# Antibody replacements against a MoaD/ThiS family protein

The surface covered by this antibody Fv consisted mostly of β-strands and adjoining loops, with a hydrophobic patch amid charged and polar groups. It belonged to a MoaD/ThiS family protein from Planctomycetota.

Target: MSIRVEFYGIPRSHAGVEFTTIEFEQDGILLGDVLSNLSQRFPNLAECIEADRLKPEYRASVDGDRFVSGRDEMLSAGSSLLIMSADAGG

Starting Fv: VH: QVQLVQSGAEVKKPGASVKVSCKGSGYNFIASVVHWVRQAPGQRLEWIGEILPFGGYTKYNQKFKGRVTLTVDISASTAYMELSSLRSEDTAVYYCARLLRSRNPYSTSAIWGQGTLVTVSS VL: DVVMTQSPLSLPVTPGEPASISCRSSQSLDDENGYTLLNWYLQKPGQSPQLLIYGVSNRYSGVPDRFSGSGSGTDFTLKISRVEAEDVGVYYCMQNTFSPITFGQGTKVEIK

In silico complex, binder last:
Amino acid sequence: MSIRVEFYGIPRSHAGVEFTTIEFEQDGILLGDVLSNLSQRFPNLAECIEADRLKPEYRASVDGDRFVSGRDEMLSAGSSLLIMSADAGG
Amino acid sequence: QVQLVQSGAEVKKPGASVKVSCKGSGYNFIASVVHWVRQAPGQRLEWIGEILPFGGYTKYNQKFKGRVTLTVDISASTAYMELSSLRSEDTAVYYCARLLRSRNPYSTSAIWGQGTLVTVSS
Amino acid sequence: DVVMTQSPLSLPVTPGEPASISCRSSQSLDDENGYTLLNWYLQKPGQSPQLLIYGVSNRYSGVPDRFSGSGSGTDFTLKISRVEAEDVGVYYCMQNTFSPITFGQGTKVEIK
């Protein structure tokens, strides 16, 4: 099972890639676990992610459709998560 | 419920500009990427670019970079595509669309606007 | 850019018979973890495109089960198990694994 994570603005600069994929065994994954995974794999994302939560300057959107913020939000397998700056990064 | 409604047909001369609007309703406009796609007569669909209303982040097909500008008016739930330095080859139907970007089996609406015919002729 | 090539470009069919459309990409559409964004659209005469299949094999809401998608890597197929008169139009594959998004040439399906 997997999800795709796409980075925009400042998060993209810190990740150094446009997207990544996270694999897991269940039908879903918690947003907090996704963010924890990203901060461990991409050390510079510590500027955007505090442990298992986005810092207030950043937003996450699922499937280009809705915002998500809580670490206990369940993301379905196959989802696309967009991580972006609340400001246009400039 | 979910709709993308585009502005009407336009006739332009070579060298002019056109600005096509796309009003979204029935969904969370600010969080949802809007794509622009065109189809010239008898040709394949061609992606122009995308804009994420939150933050105004754009990606452009390099073919159109420098001639296309994507913008949004969040308060009006409206996306805009402006194409400049028009040529006869730009004659096409222009669509705004929500293109699915996931394999999620519970993914939300994918929808296209009705299309806007732009005709470029002397 | 990823080039998408469809075959055939014209597909006359008899109602009730199966149809198959091939889509081939110039590079693998699987990312490092096999996440593939390959969609199929139908554009009926005079209409905007409508989504049939997303993520290779998932039917979009309201799409009849006579439509199925399959494939991986560079080779993808749309099948219609029993073509109906309402299935006429131009079918497009689209990839969104990589930027820019690219479409196939289209396959015109018509009743013979």

All structures and binding changes were computed, and none was checked by experiment. Numbering is sequential along each chain; binder residues carry HC (heavy chain) or LC (light chain), and unprefixed residues are the target's.

Initially, HC Leu52 and HC Phe54 covered Met84, HC Arg101 paired with Glu6, and LC Tyr35 lay against Ile3, Arg4 and Gly78.

## HC R103L

HC R103L gave a large predicted gain and became the baseline. Both residues at this CDR-H3 position rested against Gly78 and shared a backbone hydrogen bond with it. Leucine may have supplied that contact without an unpaired charge, although hydrogen bonds also shifted elsewhere.

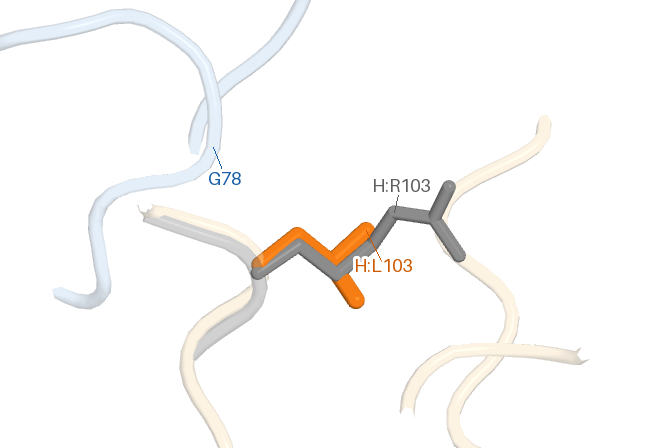
HC R103L beside Gly78, with the old side chain gray, the new one orange and the target blue. Dashes in these pictures mark polar contacts in a single prediction; a bond that most other predictions lack is treated as absent in the text.

## HC S102V and LC T97V

Combining HC S102V with LC T97V ranked far lower. HC Ser102 had hydrogen-bonded to Asp63 and the Gly78 backbone, while the LC Thr97 backbone bonded to Arg4. The variant could not be placed reliably, so the missing serine hydroxyl was only a plausible cause.

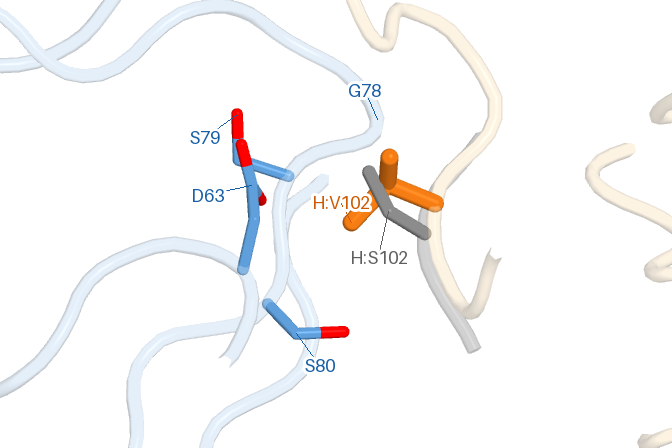
HC S102V with Asp63, Gly78 and Ser79.

## LC Y35E and LC S99T

Predicted binding was much weaker with LC Y35E and LC S99T. In CDR-L1, LC Tyr35 had covered Ile3, Arg4 and Thr21 and bonded to the Gly78 and Ser79 backbones; LC Ser99 only grazed Glu18. No dependable structure emerged, but glutamate probably could not fill the tyrosine's role.

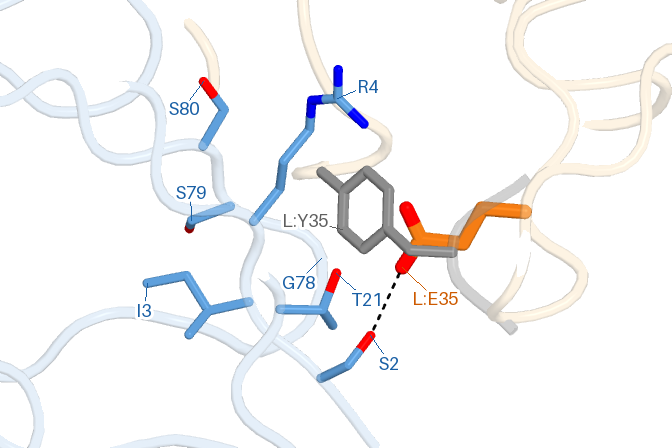
LC Y35E with Ile3, Arg4, Thr21 and Gly78.

## HC T108F and LC D31T

HC T108F with LC D31T produced a large predicted loss. HC Phe108 retained threonine's contact with Asp65, and LC residue 31 moved from brushing Thr21 to touching Phe19. Backbone bonds to Gly64 and Asp65 disappeared, perhaps because the bulky ring disturbed the fit there.

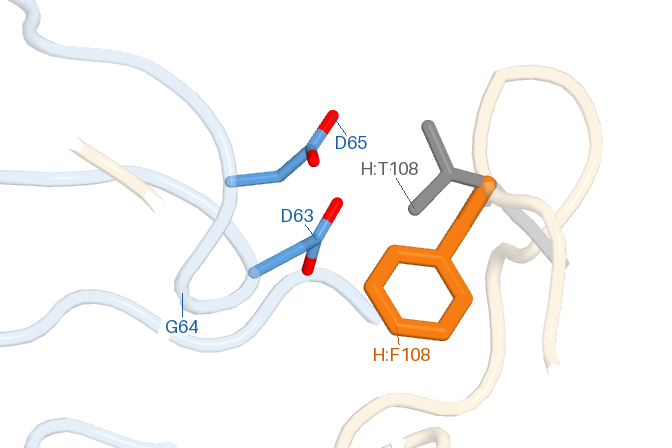
HC T108F with Asp63, Gly64 and Asp65.

## HC Y57V and LC D31S

The variant carrying HC Y57V and LC D31S ranked about level with the baseline and was not adopted. In CDR-H2, valine preserved contact with Tyr8 and Gly9 but lost tyrosine's bond to the Asp87 backbone, suggesting that bond was dispensable. LC residue 31 still only skimmed Thr21.

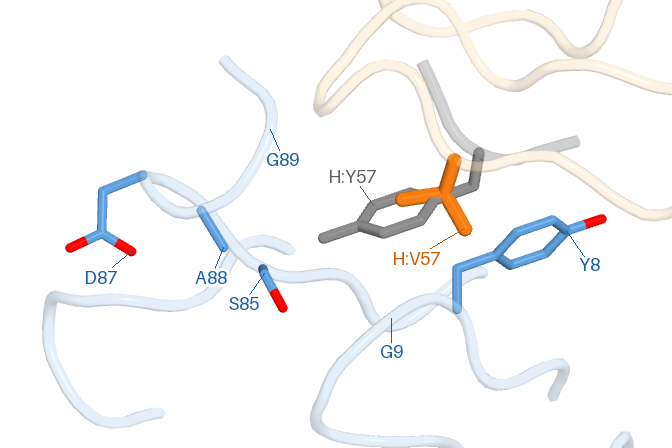
HC Y57V with Tyr8, Gly9 and Asp87.

## HC L52F and LC E32N

HC L52F plus LC E32N was predicted to destabilize the complex greatly. HC Leu52 had nestled against Tyr8, Leu82 and Met84. Phenylalanine left Tyr8 and reached Ser61 and Phe67, while HC Ile30 lost Phe67, suggesting crowding. Neither residue at LC position 32 made persistent target contact.

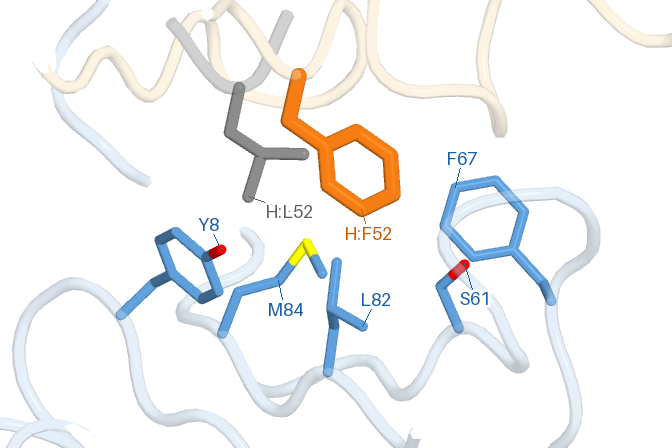
HC L52F with Tyr8, Phe67, Leu82 and Met84.

## HC S32N and HC L103S

Together, HC S32N and HC L103S were far inferior by the score. HC Ser32 had sat against Gly64, and HC Leu103 against Gly78. The binding geometry became uncertain, leaving crowding by asparagine and reduced packing by serine as possible explanations.

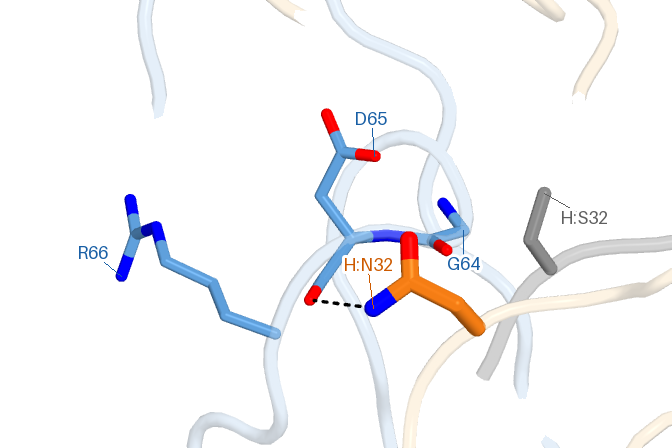
HC S32N with Gly64, Asp65 and Arg66.

## HC S32Y and HC S102A

A large predicted loss followed HC S32Y and HC S102A. Tyrosine may have been too big beside Gly64, and alanine lacked the hydroxyl that had suited Asp63. Without a trustworthy model of the complex, both explanations remained tentative.

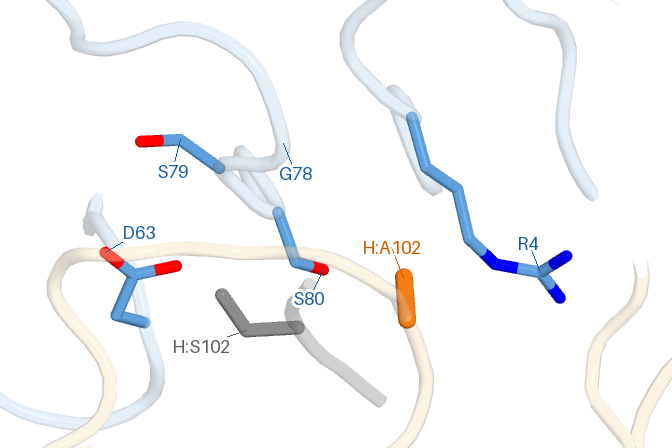
HC S102A, overlaid on the earlier design's pose, with Asp63 and Gly78.

## HC R101S and HC L103I

HC R101S with HC L103I ranked far below the baseline. Serine removed arginine's unfavorable proximity to Arg4, but also its salt bridge to Glu6. The β-branched isoleucine scarcely reached Gly78 and lost the backbone bond. Either change could have loosened CDR-H3.

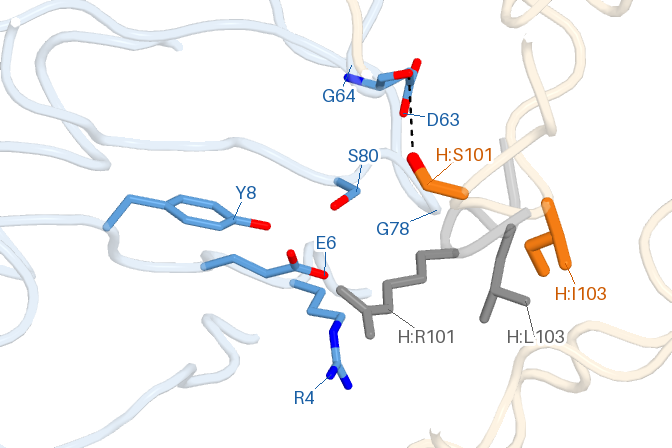
HC R101S and HC L103I with Arg4, Glu6 and Gly78.

## HC Y106E

HC Y106E weakened predicted binding. Neither residue at this CDR-H3 position consistently touched the target, so direct contacts did not explain the result. Losses elsewhere, including the salt bridge from HC Lys59 to Glu18, suggested an indirect effect.

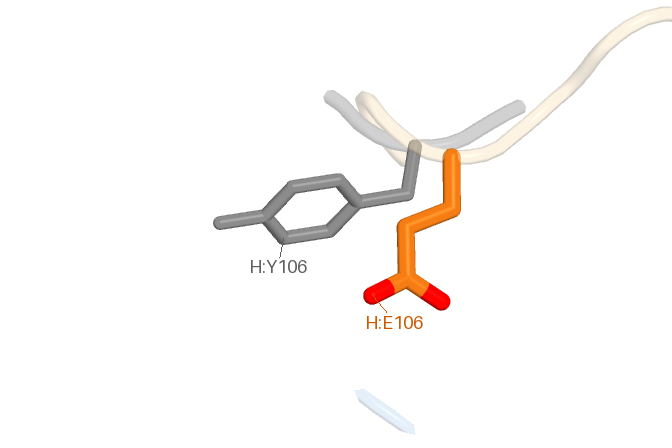
HC Y106E, with no target residue near enough to draw.

## LC Y35F

LC Y35F alone caused a large predicted loss. The ring still met Ile3, Arg4 and Gly78, but contact with Thr21 and the hydrogen bonds to the Gly78 and Ser79 backbones vanished. Because only a hydroxyl had been removed, that group appeared to be an important anchor.

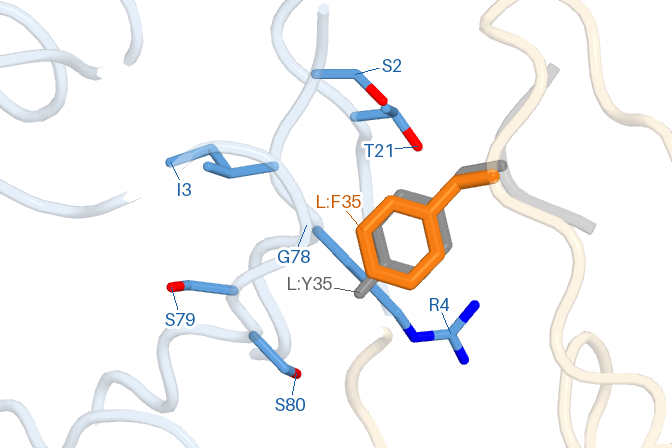
LC Y35F with Arg4, Thr21, Gly78 and Ser79.

## HC K59Y and LC T97P

By the score, HC K59Y with LC T97P was far inferior. HC Tyr59 reached Arg12 and bonded to the Gly9 backbone, but gave up lysine's salt bridge to Glu18. Proline in CDR-L3 lost the backbone bond to Arg4. The new contacts apparently failed to compensate.

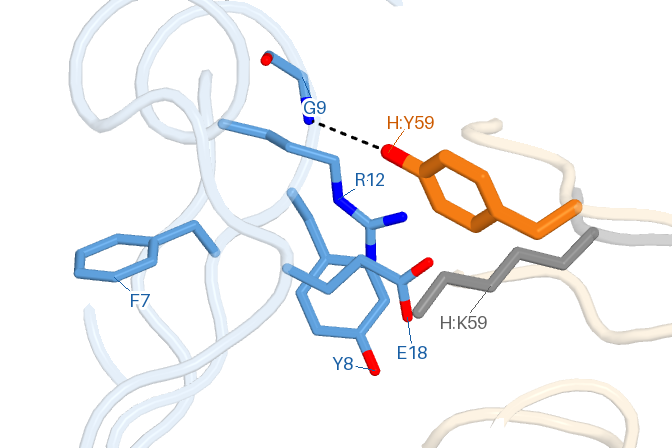
HC K59Y with Tyr8, Gly9, Arg12 and Glu18.

## LC D31L and LC T97V

With LC D31L and LC T97V, predicted binding became much weaker. Leucine touched Phe19, whereas aspartate had grazed Thr21, and valine kept the backbone bond to Arg4. These contacts offered no clear explanation, although HC Arg101 also lost packing against Glu6.

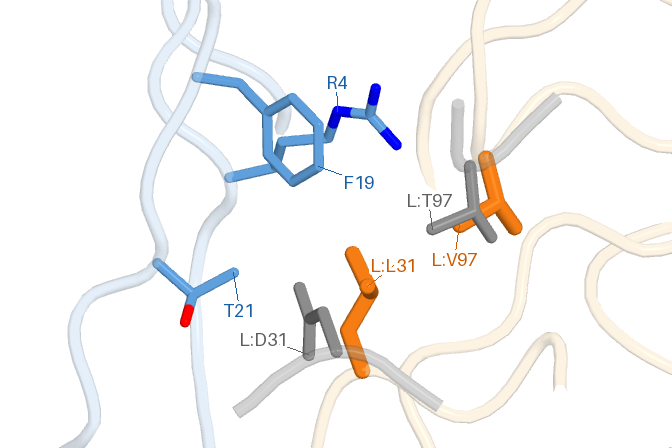
LC T97V and LC D31L with Arg4, Phe19 and Thr21.

## HC Y57H and LC T36V

HC Y57H with LC T36V ranked higher, and both joined HC R103L in the baseline. Histidine stayed against Tyr8, left Gly9 and hydrogen-bonded to the backbone of Ser85 instead of Asp87. The shorter polar ring may have fitted better. LC position 36 made no lasting target contact before or after, but could have contributed indirectly.

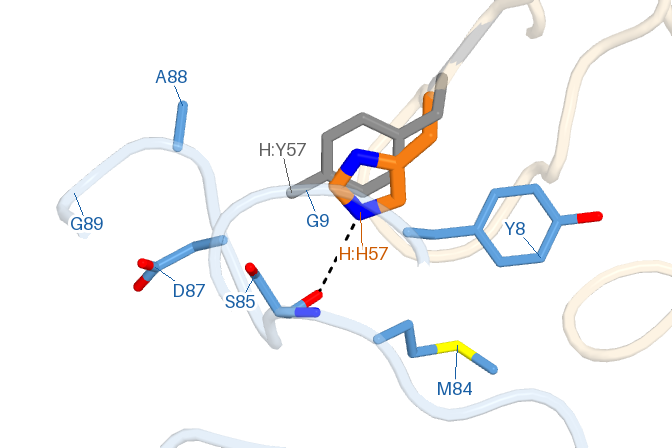
HC Y57H with Tyr8, Ser85 and Asp87.

## HC T108Q and LC Y35R

HC T108Q and LC Y35R were predicted to destabilize the complex strongly. LC Arg35 kept the bonds to Gly78 and Ser79, but lost most of tyrosine's packing and put positive charge near Arg4, both likely penalties. HC Gln108 engaged Asp65, which threonine had only brushed.

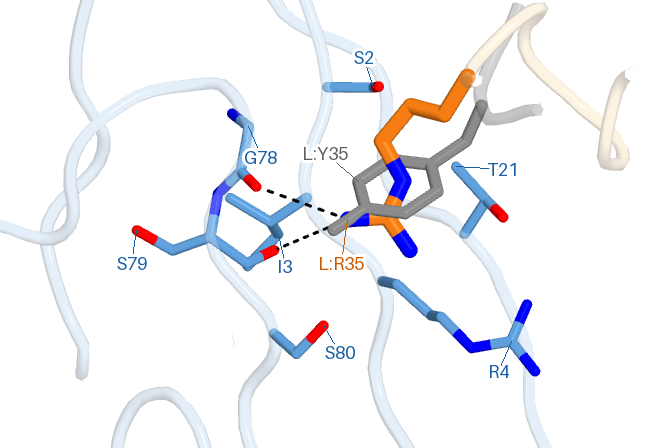
LC Y35R with Arg4, Gly78 and Ser79.

## HC I30E and LC F98Y

Predicted binding was stronger with HC I30E and LC F98Y, and both entered the baseline. The positions kept their respective partners, Phe67 and Phe19, so their own contacts did not explain the gain. CDR-H1 may have settled better: HC Asn28 met Phe67, HC Val33 met Tyr8 and the HC Ala31 backbone bonded to Ser61, though other hydrogen bonds were lost.

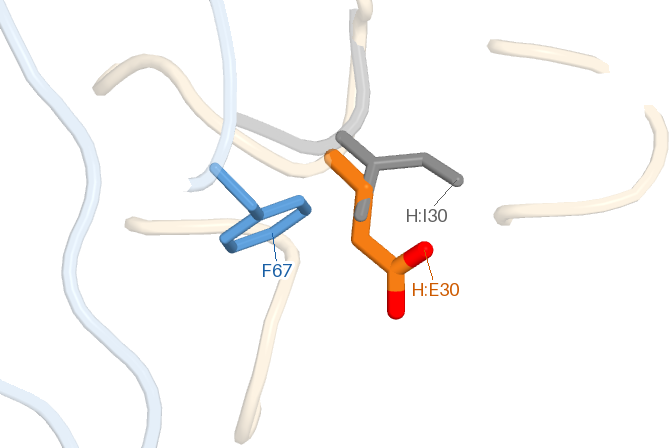
HC I30E with Phe67.

## HC T108Q and LC N96D

Pairing HC T108Q with LC N96D ranked lower. Glutamine bonded to the Asp63 backbone where threonine had lacked a stable contact, while LC Asp96, like asparagine, only skirted Arg4. HC Arg101 lost its backbone bond to Ser80 and HC Val33 left Tyr8, possibly outweighing the additions.

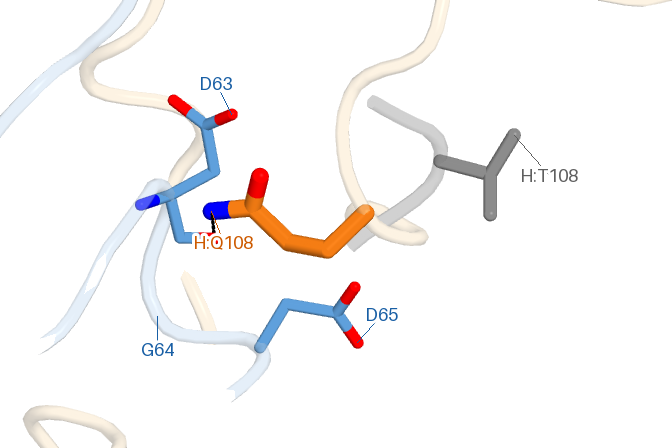
HC T108Q with Asp63, Gly64 and Asp65.

## What the target wanted from a binder

The best design carried HC I30E, HC Y57H, HC R103L, LC T36V and LC F98Y. It ranked far higher than the start, with a confidently predicted interface.

Final Fv: VH: QVQLVQSGAEVKKPGASVKVSCKGSGYNFEASVVHWVRQAPGQRLEWIGEILPFGGHTKYNQKFKGRVTLTVDISASTAYMELSSLRSEDTAVYYCARLLRSLNPYSTSAIWGQGTLVTVSS VL: DVVMTQSPLSLPVTPGEPASISCRSSQSLDDENGYVLLNWYLQKPGQSPQLLIYGVSNRYSGVPDRFSGSGSGTDFTLKISRVEAEDVGVYYCMQNTYSPITFGQGTKVEIK

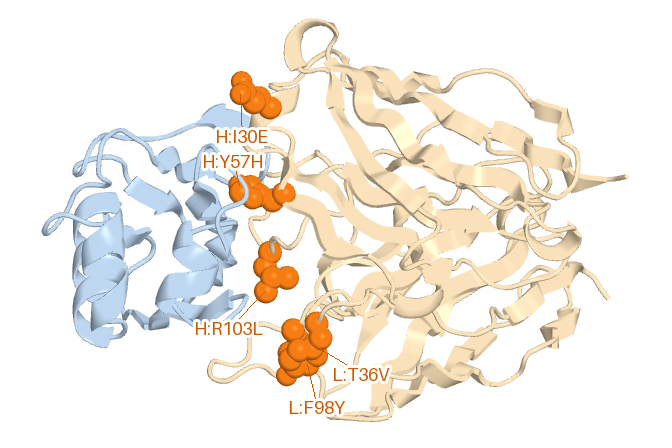
The final complex, with the target pale blue, the binder pale orange and side chains changed from the start as orange spheres.

The predictions most clearly favored tyrosine at LC 35, with its ring against Arg4 and its hydroxyl available to the Gly78 and Ser79 backbones, and leucine over arginine at HC 103. Single replacements supported both choices.

Paired replacements gave less certain support to small serines at HC 32 and HC 102, beside Gly64 and Asp63, and to threonine at LC 97. They also favored positive side chains at HC 101 and HC 59, opposite Glu6 and Glu18. Leucine at HC 52 and the untested HC Phe54 covered the hydrophobic patch around Met84, while HC 57 accommodated histidine or valine at its edge.

The predictions argued against extra bulk at HC 32, HC 52 and HC 108, glutamate at HC 106, and trading away salt bridges. At LC 35, neither the ring alone nor a charged hydrogen-bond donor was enough: the favored side chain supplied packing and hydrogen bonding together.